A few strands and the loops around them form the surface that this binder covers on its target, a nickel transport protein from Alphaproteobacteria. The patch mixes prolines, alanines and glycines with aromatic rings and a scattering of polar and charged side chains. The binder is an antibody Fv, made of a heavy variable domain (VH) and a light one (VL).

The target sequence: MTIRLTAVAVALLAAGAAHAHEPRKGPNGGTLVDAGAHHVELVASGTDVKVFVSDASDAPVAPDGFKGTAVVLVGGKPTRVTLAPAGGFLSGTLAAPTEGPVKGAVQLTGPDGKTSQAKFD

The starting design: VH: QVQLQQSGPRLVRPSQTLSLTCAISGDSVSSNKYYWNWIRQSPSRGLEWLGYTIYLSRWENDYAVSVKSRITVNPDTSRNQFTLQLNSVTPEDTALYYCARFYFPRGMDYWGQGTLVTVSS VL: QSALTQPASVSGSPGQSITISCTGTSSDVGGGYAVSWYQQHPDKAPKVLLYYVSKRPSGVSSRFSGSKSGNTASLTISGLQAEDQADYHCSSNDFVRPNVFGGGTKLTVL

Here is the predicted structure of the unmutated complex.
């Protein structure tokens, strides 16, 4: 009995791990990454940082009531950016421009007070 | 209470420029939350989105492909309004024109009263 | 620009349920983006009836419901009433493309 429960748990973990290894392309040109109950896409262009939030079915989620912080590597240096709702996404401004794909992390607190994190490797 | 009040001519001759104004009360045209849109309606084409302006650290615009070569949507922060300019009109541009506020994800949540524009000689 | 496909007209009797379809492509309705429905009475501007496929703004009756499957969104009106006689427009929104409308559906209440 315990061996069968262990086998089922191992199979579920293996399936979950396989899905966790494949971040997806987001609709806004970034990588879509899991963050708790949401998916998060980080896009940086010039000095603009945009964070798009979607639900588990990839439906867009209103940014209202969210707050957060991004840490983005700019020239190899971690740079902190405060995020606020704007235009259908969370927005922040970098002190200096960045180009190409960005590495970093986003921490979001939703309207329900729950905090989640997304990493962009 | 948010209100959108339209003004502008109802008759325009072919090849001229159609100009309409949408005055906003209860809100700011320079808010970073709202897209300020023009939409038209005709029996043959139904509702047709034309374009928007929004302030996202700078003024950003987007226009429908069908009118992109002829359209400009401009904000006027001093009067808290935005305008539609549609160049080189033809009788095909005869329609009921609306301004509307887009609020993600709710859609076009406030509309002007409509302006019926006839393009004829 | 592509329009979303709606039936030109539908009709129903008071108390019945009716469904209006809105068919797009994998790039709009089928792409996981928001679908909105607008109700428009004669000589009035459209009003948001549903957003985000199925969410109702404050003041909209629970007789209005929405769903999506594949590339087709649906508006269902249950317990049809005379005041429901109007034009109904669907739209698809995303973060990048603000709006694609359907051709509209005239609902007649018999």
């Amino acid at each position: 009995m315990t061996i069968r429960l262990t086998a089922v748990a191992v199979a579920l973990l293996a399936a979950g791990a396989a899905h966790a290894h494949e971040p997806r392309k987001g609709p806004n040109g970034g990588t879509l990454v899991d963050a708790g109950a949401h998916h998060v896409e980080l896009v940086a262009s010039g000095t603009d940082v945009k964070v798009f939030v979607s639900d588990a079915s990839d439906a867009p989620v209103a940014p209202d009531g969210f707050k957060g912080t991004a840490v983005v590597l700019v020239g190899g240096k971690p740079t902190r950016v405060t995020l606020a709702p704007a235009g259908g996404f969370l927005s922040g401004t970098l002190a200096a421009p960045t180009e190409g794909p960005v590495k970093g992390a986003v921490q979001l607190t939703g309207p329900d007070g729950k905090t989640s994190q997304a990493k962009f490797d | 209470q948010v209100q959108l009040q339209q003004s502008g001519p109802r008759l325009v001759r072919p090849s001229q420029t159609l100009s309409l104004t949408c005055a906003i009360s209860g809100d700011s045209v320079s808010s970073n939350k709202y897209y300020w849109n023009w939409i038209r309606q005709s029996p043959s084409r139904g509702l047709e989105w034309l374009g928007y302006t929004i302030y996202l650290s700078r003024w950003e615009n987007d226009y429908a492909v069908s009118v992109k070569s002829r359209i400009t949507v401009n904000p006027d922060t001093s009067r808290n309004q935005f305008t539609l300019q549609l160049n080189s009109v033809t009788p095909e541009d005869t329609a009921l024109y609306y301004c509307a506020r887009f609020y993600f994800p709710r859609g076009m949540d406030y509309w002007g009263q409509g302006t019926l524009v006839t393009v004829s000689s | 620009q592509s329009a979303l496909t709606q039936p030109a007209s539908v009709s129903g009797s008071p108390g019945q349920s009716i469904t209006i379809s809105c068919t797009g492509t994998s790039s709009d309705v089928g792409g996981g983006y928001a679908v909105s429905w607008y109700q428009q009475h004669p000589d009035k501007a459209p009003k948001v009836l549903l957003y985000y496929v199925s969410k109702r703004p404050s003041g909209v009756s629970s007789r209005f419901s929405g769903s999506k499957s594949g590339n087709t969104a649906s508006l269902t009106i249950s317990g049809l009433q005379a005041e429901d006689q109007a034009d109904y427009h669907c739209s698809s929104n995303d973060f990048v493309r603000p709006n694609v409308f359907g051709g509209g559906t005239k609902l007649t209440v018999l």

Residues are numbered sequentially along each chain, without an antibody numbering scheme, and binder residues carry a VH or VL label. However plausible they look, the structures and binding effects here are all computed, not measured.

In the starting model, VL Tyr52, VL Phe95 and VH Phe104 gather around the target's Pro60, while VH Asn32 and VH Tyr35 hydrogen bond to the backbone of its Gly87. Each mutant is built on the best design so far, the baseline, and compared with it.

With VL Y52W, the binder is expected to bind far less tightly. The tyrosine, in CDR-L2, rests against the target's Ala59 and Pro60 and hydrogen bonds to the Pro60 backbone. Tryptophan is bulkier and has no hydroxyl, so it may be unable to reproduce that fit. The mutant cannot be placed reliably on the target, which leaves this explanation a guess.

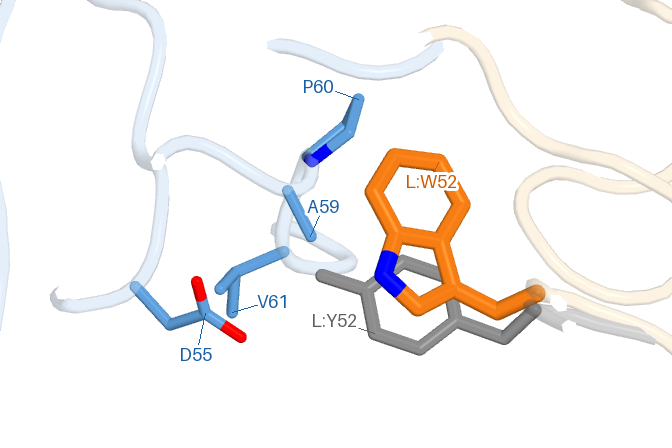
VL Y52W laid onto the earlier design's pose near target Asp55, Ala59, Pro60 and Val61, with the old side chain in gray, the new one in orange and target residues in blue. These views use one predicted model apiece and draw its polar contacts as dashes; a bond that most other predictions lack is treated as absent in the text.

With VL G31R in place, the binder appears to outbind the baseline in the prediction. The CDR-L1 glycine has no lasting contact with the target, whereas arginine reaches just far enough to brush its Gly26, Pro27 and Asp58. A positive charge near the aspartate could help, though such faint contacts are thin evidence. The mutation joins the baseline.

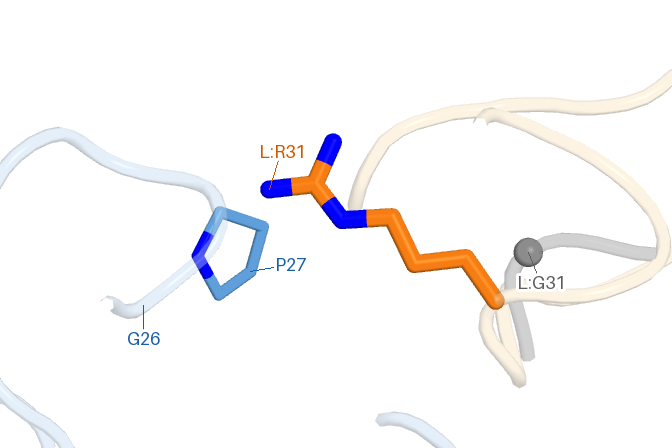
VL G31R beside target Gly26 and Pro27.

Benchmarked against that baseline, the VH N32Y mutant ranks far lower for predicted binding. The CDR-H1 asparagine lies against the target's Ala86, and its backbone hydrogen bonds to that of Gly87. No trustworthy pose emerges for the mutant, but a large ring could plausibly disrupt such a close approach between main chains. The asparagine stays.

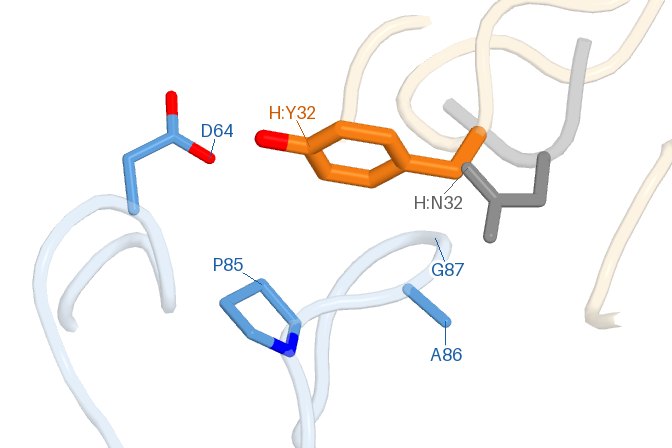
VH N32Y with target Asp64, Pro85, Ala86 and Gly87.

Per the model, binding moves sharply upward after VH M108F and VL F95W together. VH position 108, in CDR-H3, makes no steady contact with the target before or after. In CDR-L3, VL Phe95 sits against the target's Asn28, Phe52 and Pro60. Tryptophan keeps those partners, adds Pro27, Val53 and Gly88, and hydrogen bonds to the Val53 backbone. Elsewhere, VL Arg31 gains a hydrogen bond to the backbone of target Asp58, and VL Tyr33 settles against target Pro60.

The indole is the tempting explanation, since it offers a broader face and an NH donor that phenylalanine lacks. Neither mutation is tested alone, however, and VH Phe108 could help from within the antibody. Both are carried forward.

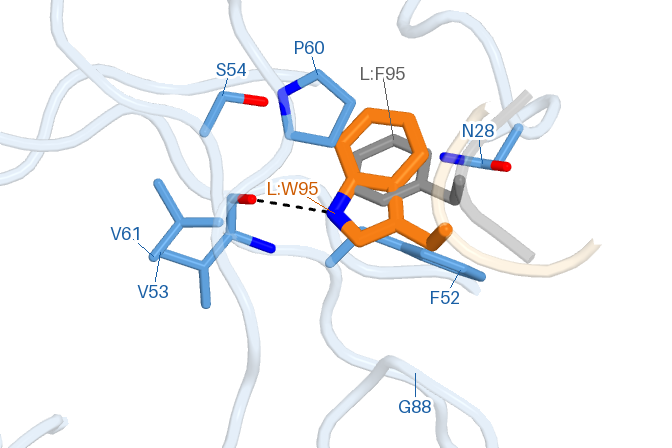
VL F95W among target Asn28, Phe52, Val53, Pro60 and Gly88.

The VL W95V mutant's predicted affinity decreases. Valine still meets the target's Phe52, Pro60 and Gly88, but gives up Pro27, Asn28 and Val53, including the backbone hydrogen bond. VL Arg31 also loses its bond to target Asp58. Being hydrophobic is apparently not enough at this position, and the tryptophan is retained.

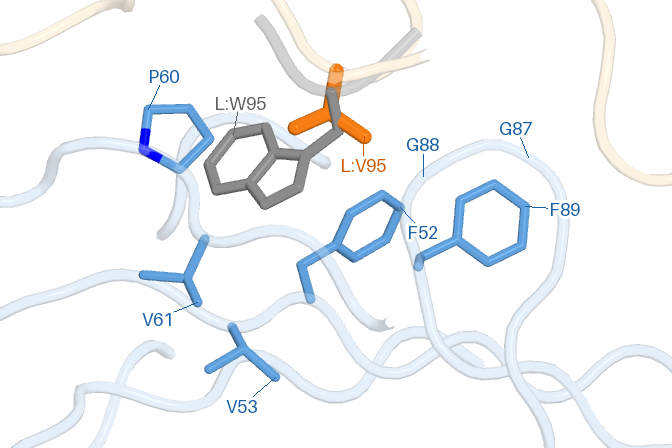
VL W95V with target Phe52, Val53, Pro60 and Gly88.

Introducing VH S57Y and VH P105F is predicted to lower binding. In CDR-H2, the serine's hydrogen bond to target Asp48 gives way to a tyrosine lying against Ser91. In CDR-H3, the proline touches target Ala62, while phenylalanine spreads over Pro60, Val61 and Gly88 as well. VH Lys33 gains a salt bridge to target Asp64, and VL Arg31 loses its bond to target Asp58. The lost hydrogen bonds or the loss of proline's rigidity may outweigh the added contacts, but the mutations cannot be judged separately. Neither is kept.

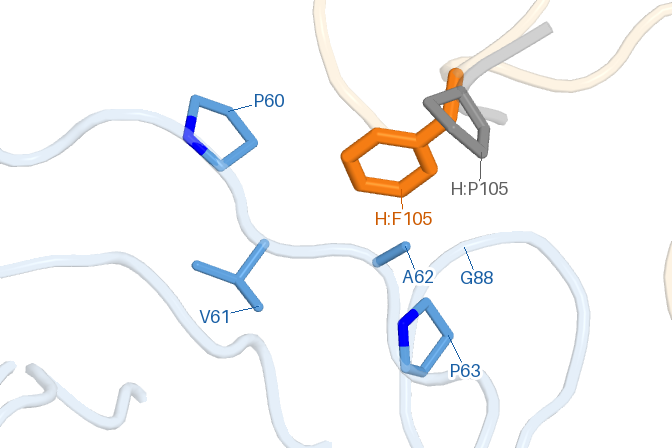
VH P105F beside target Pro60, Val61, Ala62 and Gly88.

With VH I54F, the binder is expected to bind more tightly. The CDR-H2 isoleucine only grazes the target's Gly87, whereas phenylalanine packs against both Gly87 and Phe89. A flat ring probably suits this spot because glycine leaves its backbone accessible and Phe89 offers an aromatic partner. The neighbors adjust too: VH Leu56 shifts from target Ala86 to Asp48 and Ser91, VH Asn32 also leaves Ala86, and VH Arg58 trades its salt bridge with target Asp48 for a hydrogen bond to Ser45. This mutant becomes the baseline.

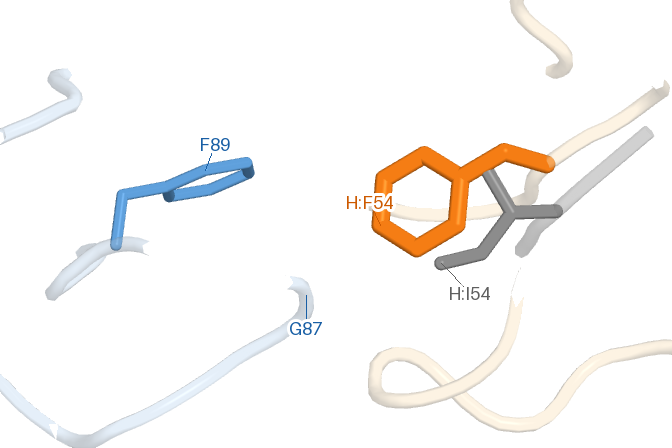
VH I54F with target Gly87 and Phe89.

With VH Y103W in place, the modelled binder appears to roughly match the baseline. The CDR-H3 tyrosine hydrogen bonds to the target's Asp64, which tryptophan merely skims. The bond seems to contribute little, and the larger ring finds nothing new to hold, so the tyrosine stays.

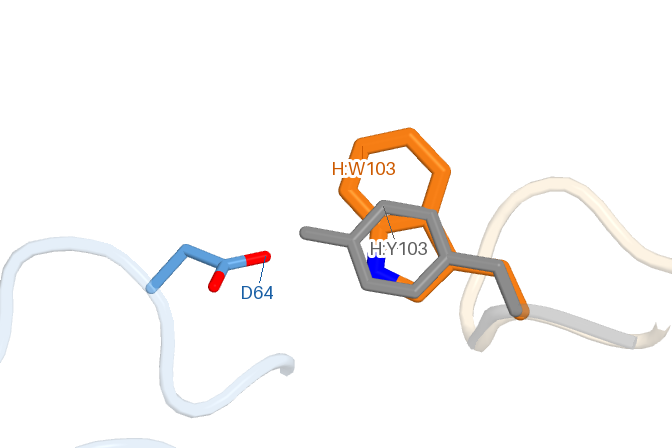
VH Y103W next to target Asp64.

Set against the baseline, the VL Y33N mutant ranks about equally for predicted binding. The CDR-L1 tyrosine leans on the target's Pro60. Asparagine hardly reaches it, and VL Arg31 stops packing against target Asp58. Both contacts look dispensable, perhaps because other binder rings already cover Pro60. The baseline is unchanged.

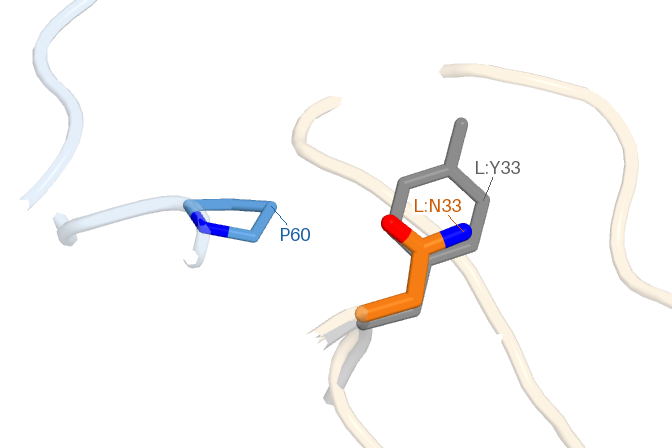
VL Y33N next to target Pro60.

Computed binding moves downward after VH F104Y and VL W95H. VH Phe104, in CDR-H3, lies along the target's Pro60, Val61 and Ala62, and tyrosine drops Val61 while adding a hydrogen bond to the Pro60 backbone. VL His95 preserves the bond to the backbone of target Val53 and still meets Phe52, Pro60 and Gly88, but no longer packs against Pro27, Asn28 or Val53. Hydrogen bonds may be a poor substitute for ring contact here, although either mutation could be responsible. Both are set aside.

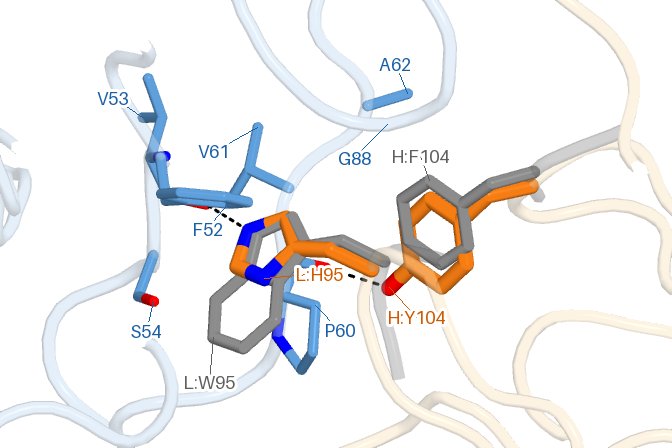
VL W95H and VH F104Y with target Phe52, Val53, Pro60, Val61, Ala62 and Gly88.

The VL R97A mutant's predicted affinity is more or less maintained. Neither arginine nor alanine has a steady hold on the target from this CDR-L3 position, which fits the neutral result. VL Arg31 again loses its packing against target Asp58 at no evident cost. The mutation is not adopted.

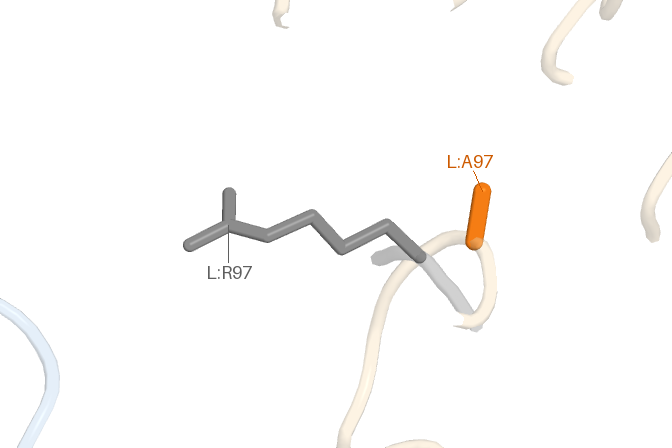
VL R97A, with no target residue close enough to be drawn.

Introducing VL G32E should, by the model, leave binding essentially intact. The CDR-L1 glycine sits at the fringe of the target's Ala59 and Pro60, and glutamate makes only glancing contact with Pro60. The packing of VL Arg31 against target Asp58 disappears here too. This edge of the interface seems to have room for a charged side chain without rewarding it, and the glycine remains.

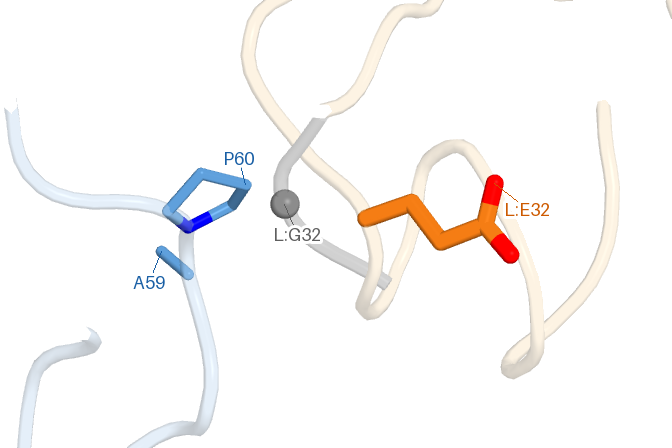
VL G32E near target Ala59 and Pro60.

With VH Y103F, the binder is expected to bind about as tightly as before. Removing the hydroxyl removes the hydrogen bond to target Asp64 and leaves the ring just within reach of it. Together with the tryptophan result, this suggests that the bond is optional, possibly because water serves the aspartate equally well. The baseline keeps its tyrosine.

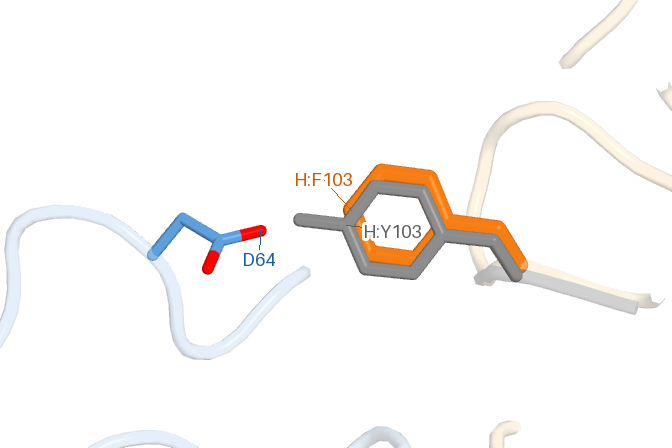
VH Y103F beside target Asp64.

With VH F104W in place, the binder is predicted to underperform the baseline by a wide margin. Tryptophan keeps the phenylalanine's contacts with target Pro60 and Ala62 but exchanges Val61 for Gly88. The effects spread to the other chain: the hydrogen bond from VL Trp95 switches from the backbone of target Val53 to that of Gly88, and VL Arg31 loses both its bond and its packing with target Asp58. The bigger ring probably crowds a site it shares with VL Trp95, and it is not kept.

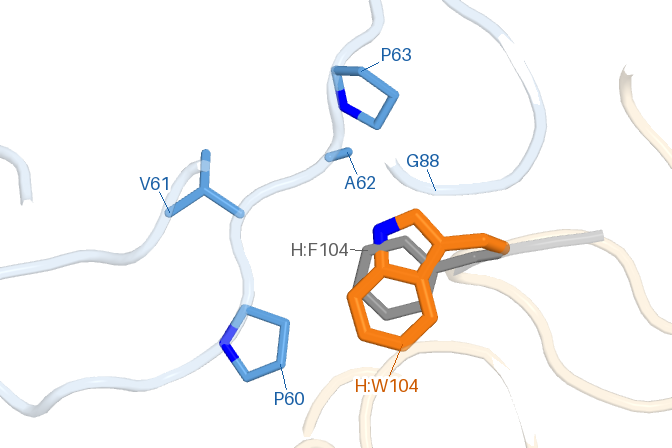
VH F104W with target Pro60, Val61, Ala62 and Gly88.

Compared with the baseline, the VL W95D mutant ranks lower for computed binding. The tryptophan's broad packing and backbone hydrogen bond shrink to a faint touch on target Asn28. VH Phe104 loses target Val61 and VL Arg31 loses its bond to target Asp58, although VL Arg31 and VL Tyr52 gain packing on the target's Pro27 and Pro60, respectively. A short, charged side chain seems ill suited to the nonpolar surface around target Phe52 and Pro60, so the tryptophan stays.

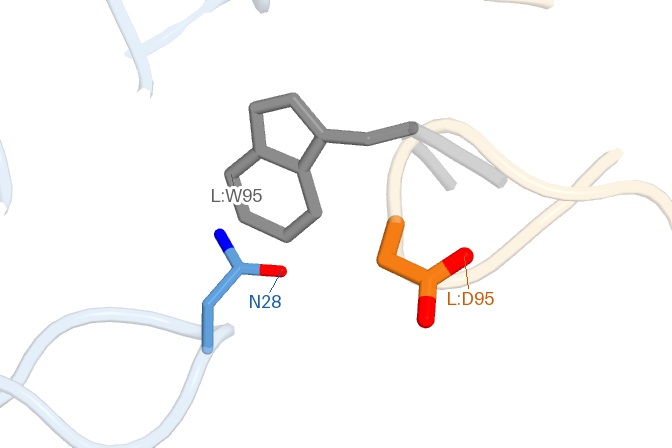
VL W95D near target Asn28, with the old binder laid onto the new pose.

Per the model, binding after VH R58A moves neither clearly up nor clearly down. The CDR-H2 arginine hydrogen bonds to the target's Ser45 and forms a salt bridge with Glu99, and alanine does neither. The contacts alone do not explain the tie, though exposed charge pairs often gain little over their interactions with water. The arginine is retained.

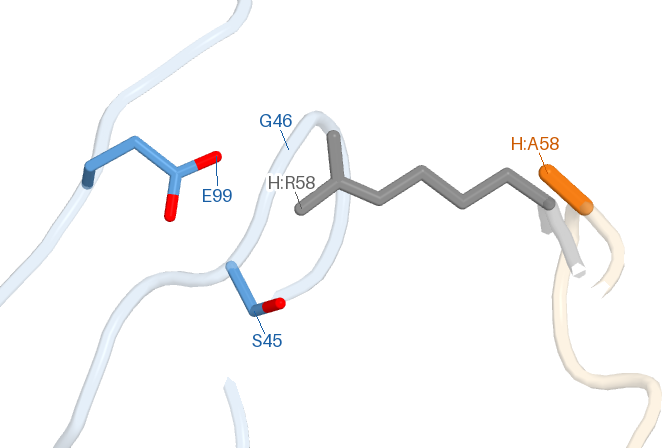
VH R58A with target Ser45, Gly46 and Glu99.

The predicted affinity of the mutant combining VH F104I and VL R31F decreases steeply. VH Ile104 touches the target's Pro60 and Gly88 but abandons Val61 and Ala62. VL Phe31 lies against target Ser57 and Asp58 without the arginine's hydrogen bond to the Asp58 backbone.

The surroundings rearrange as well. VL Gly32 and VL Tyr52 gain hydrogen bonds to target Ser57 and Asp55, respectively, and VL Trp95 reaches target Ser54. Meanwhile, VH Leu56, VH Arg58 and VL Tyr33 lose their respective contacts with target Ser91, Glu99 and Pro60. A branched side chain may replace the flat ring poorly, but the loss cannot be assigned to either mutation alone. Neither is carried forward.

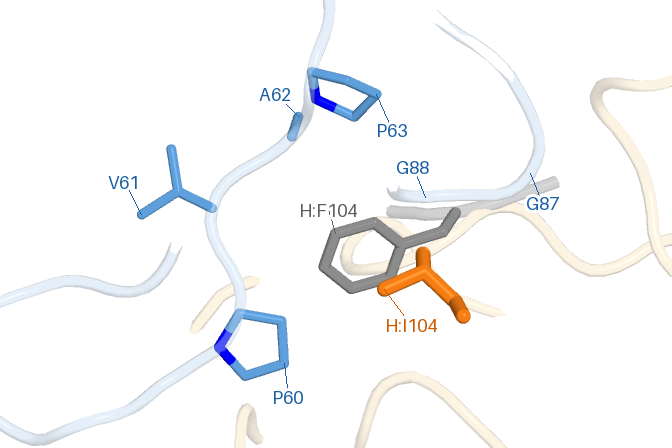
VH F104I among target Pro60, Val61, Ala62 and Gly88.

The best design of the series carries VH I54F, VH M108F, VL G31R and VL F95W. It ranks far above the start for predicted binding, and its interface is modelled with confidence.

Its sequence: VH: QVQLQQSGPRLVRPSQTLSLTCAISGDSVSSNKYYWNWIRQSPSRGLEWLGYTFYLSRWENDYAVSVKSRITVNPDTSRNQFTLQLNSVTPEDTALYYCARFYFPRGFDYWGQGTLVTVSS VL: QSALTQPASVSGSPGQSITISCTGTSSDVGRGYAVSWYQQHPDKAPKVLLYYVSKRPSGVSSRFSGSKSGNTASLTISGLQAEDQADYHCSSNDWVRPNVFGGGTKLTVL

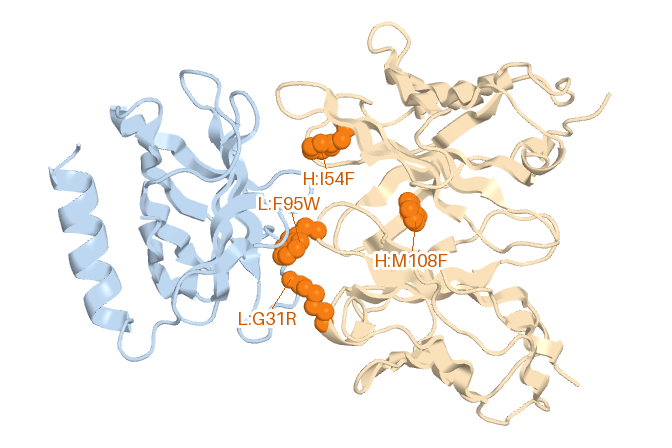
The whole final complex, with the target in pale blue, the binder in pale orange and the side chains that differ from the start as orange spheres.

On this target, the predictions favor aromatic rings sized to their sites, supported by hydrogen bonds to exposed backbone. VL position 95 does best with tryptophan, which spans the target's Phe52 and Pro60 and bonds to the Val53 backbone. Phenylalanine is preferred at VH 104, along target Pro60 to Ala62, and at VH 54, against target Gly87 and Phe89. Arginine is favored over glycine at VL 31, near target Asp58. VL Tyr52 and VH Asn32, which bond to the backbone at target Pro60 and Gly87, look worth preserving.

There appears to be more freedom at VH 58 and 103 and at VL 32, 33 and 97, where the substitutions tried change predicted binding little, even when a salt bridge or hydrogen bond is lost. The predictions argue against a small or acidic residue at VL 95, and against extra bulk at VL 52, VH 32 or VH 104, where the binder already sits close to the target.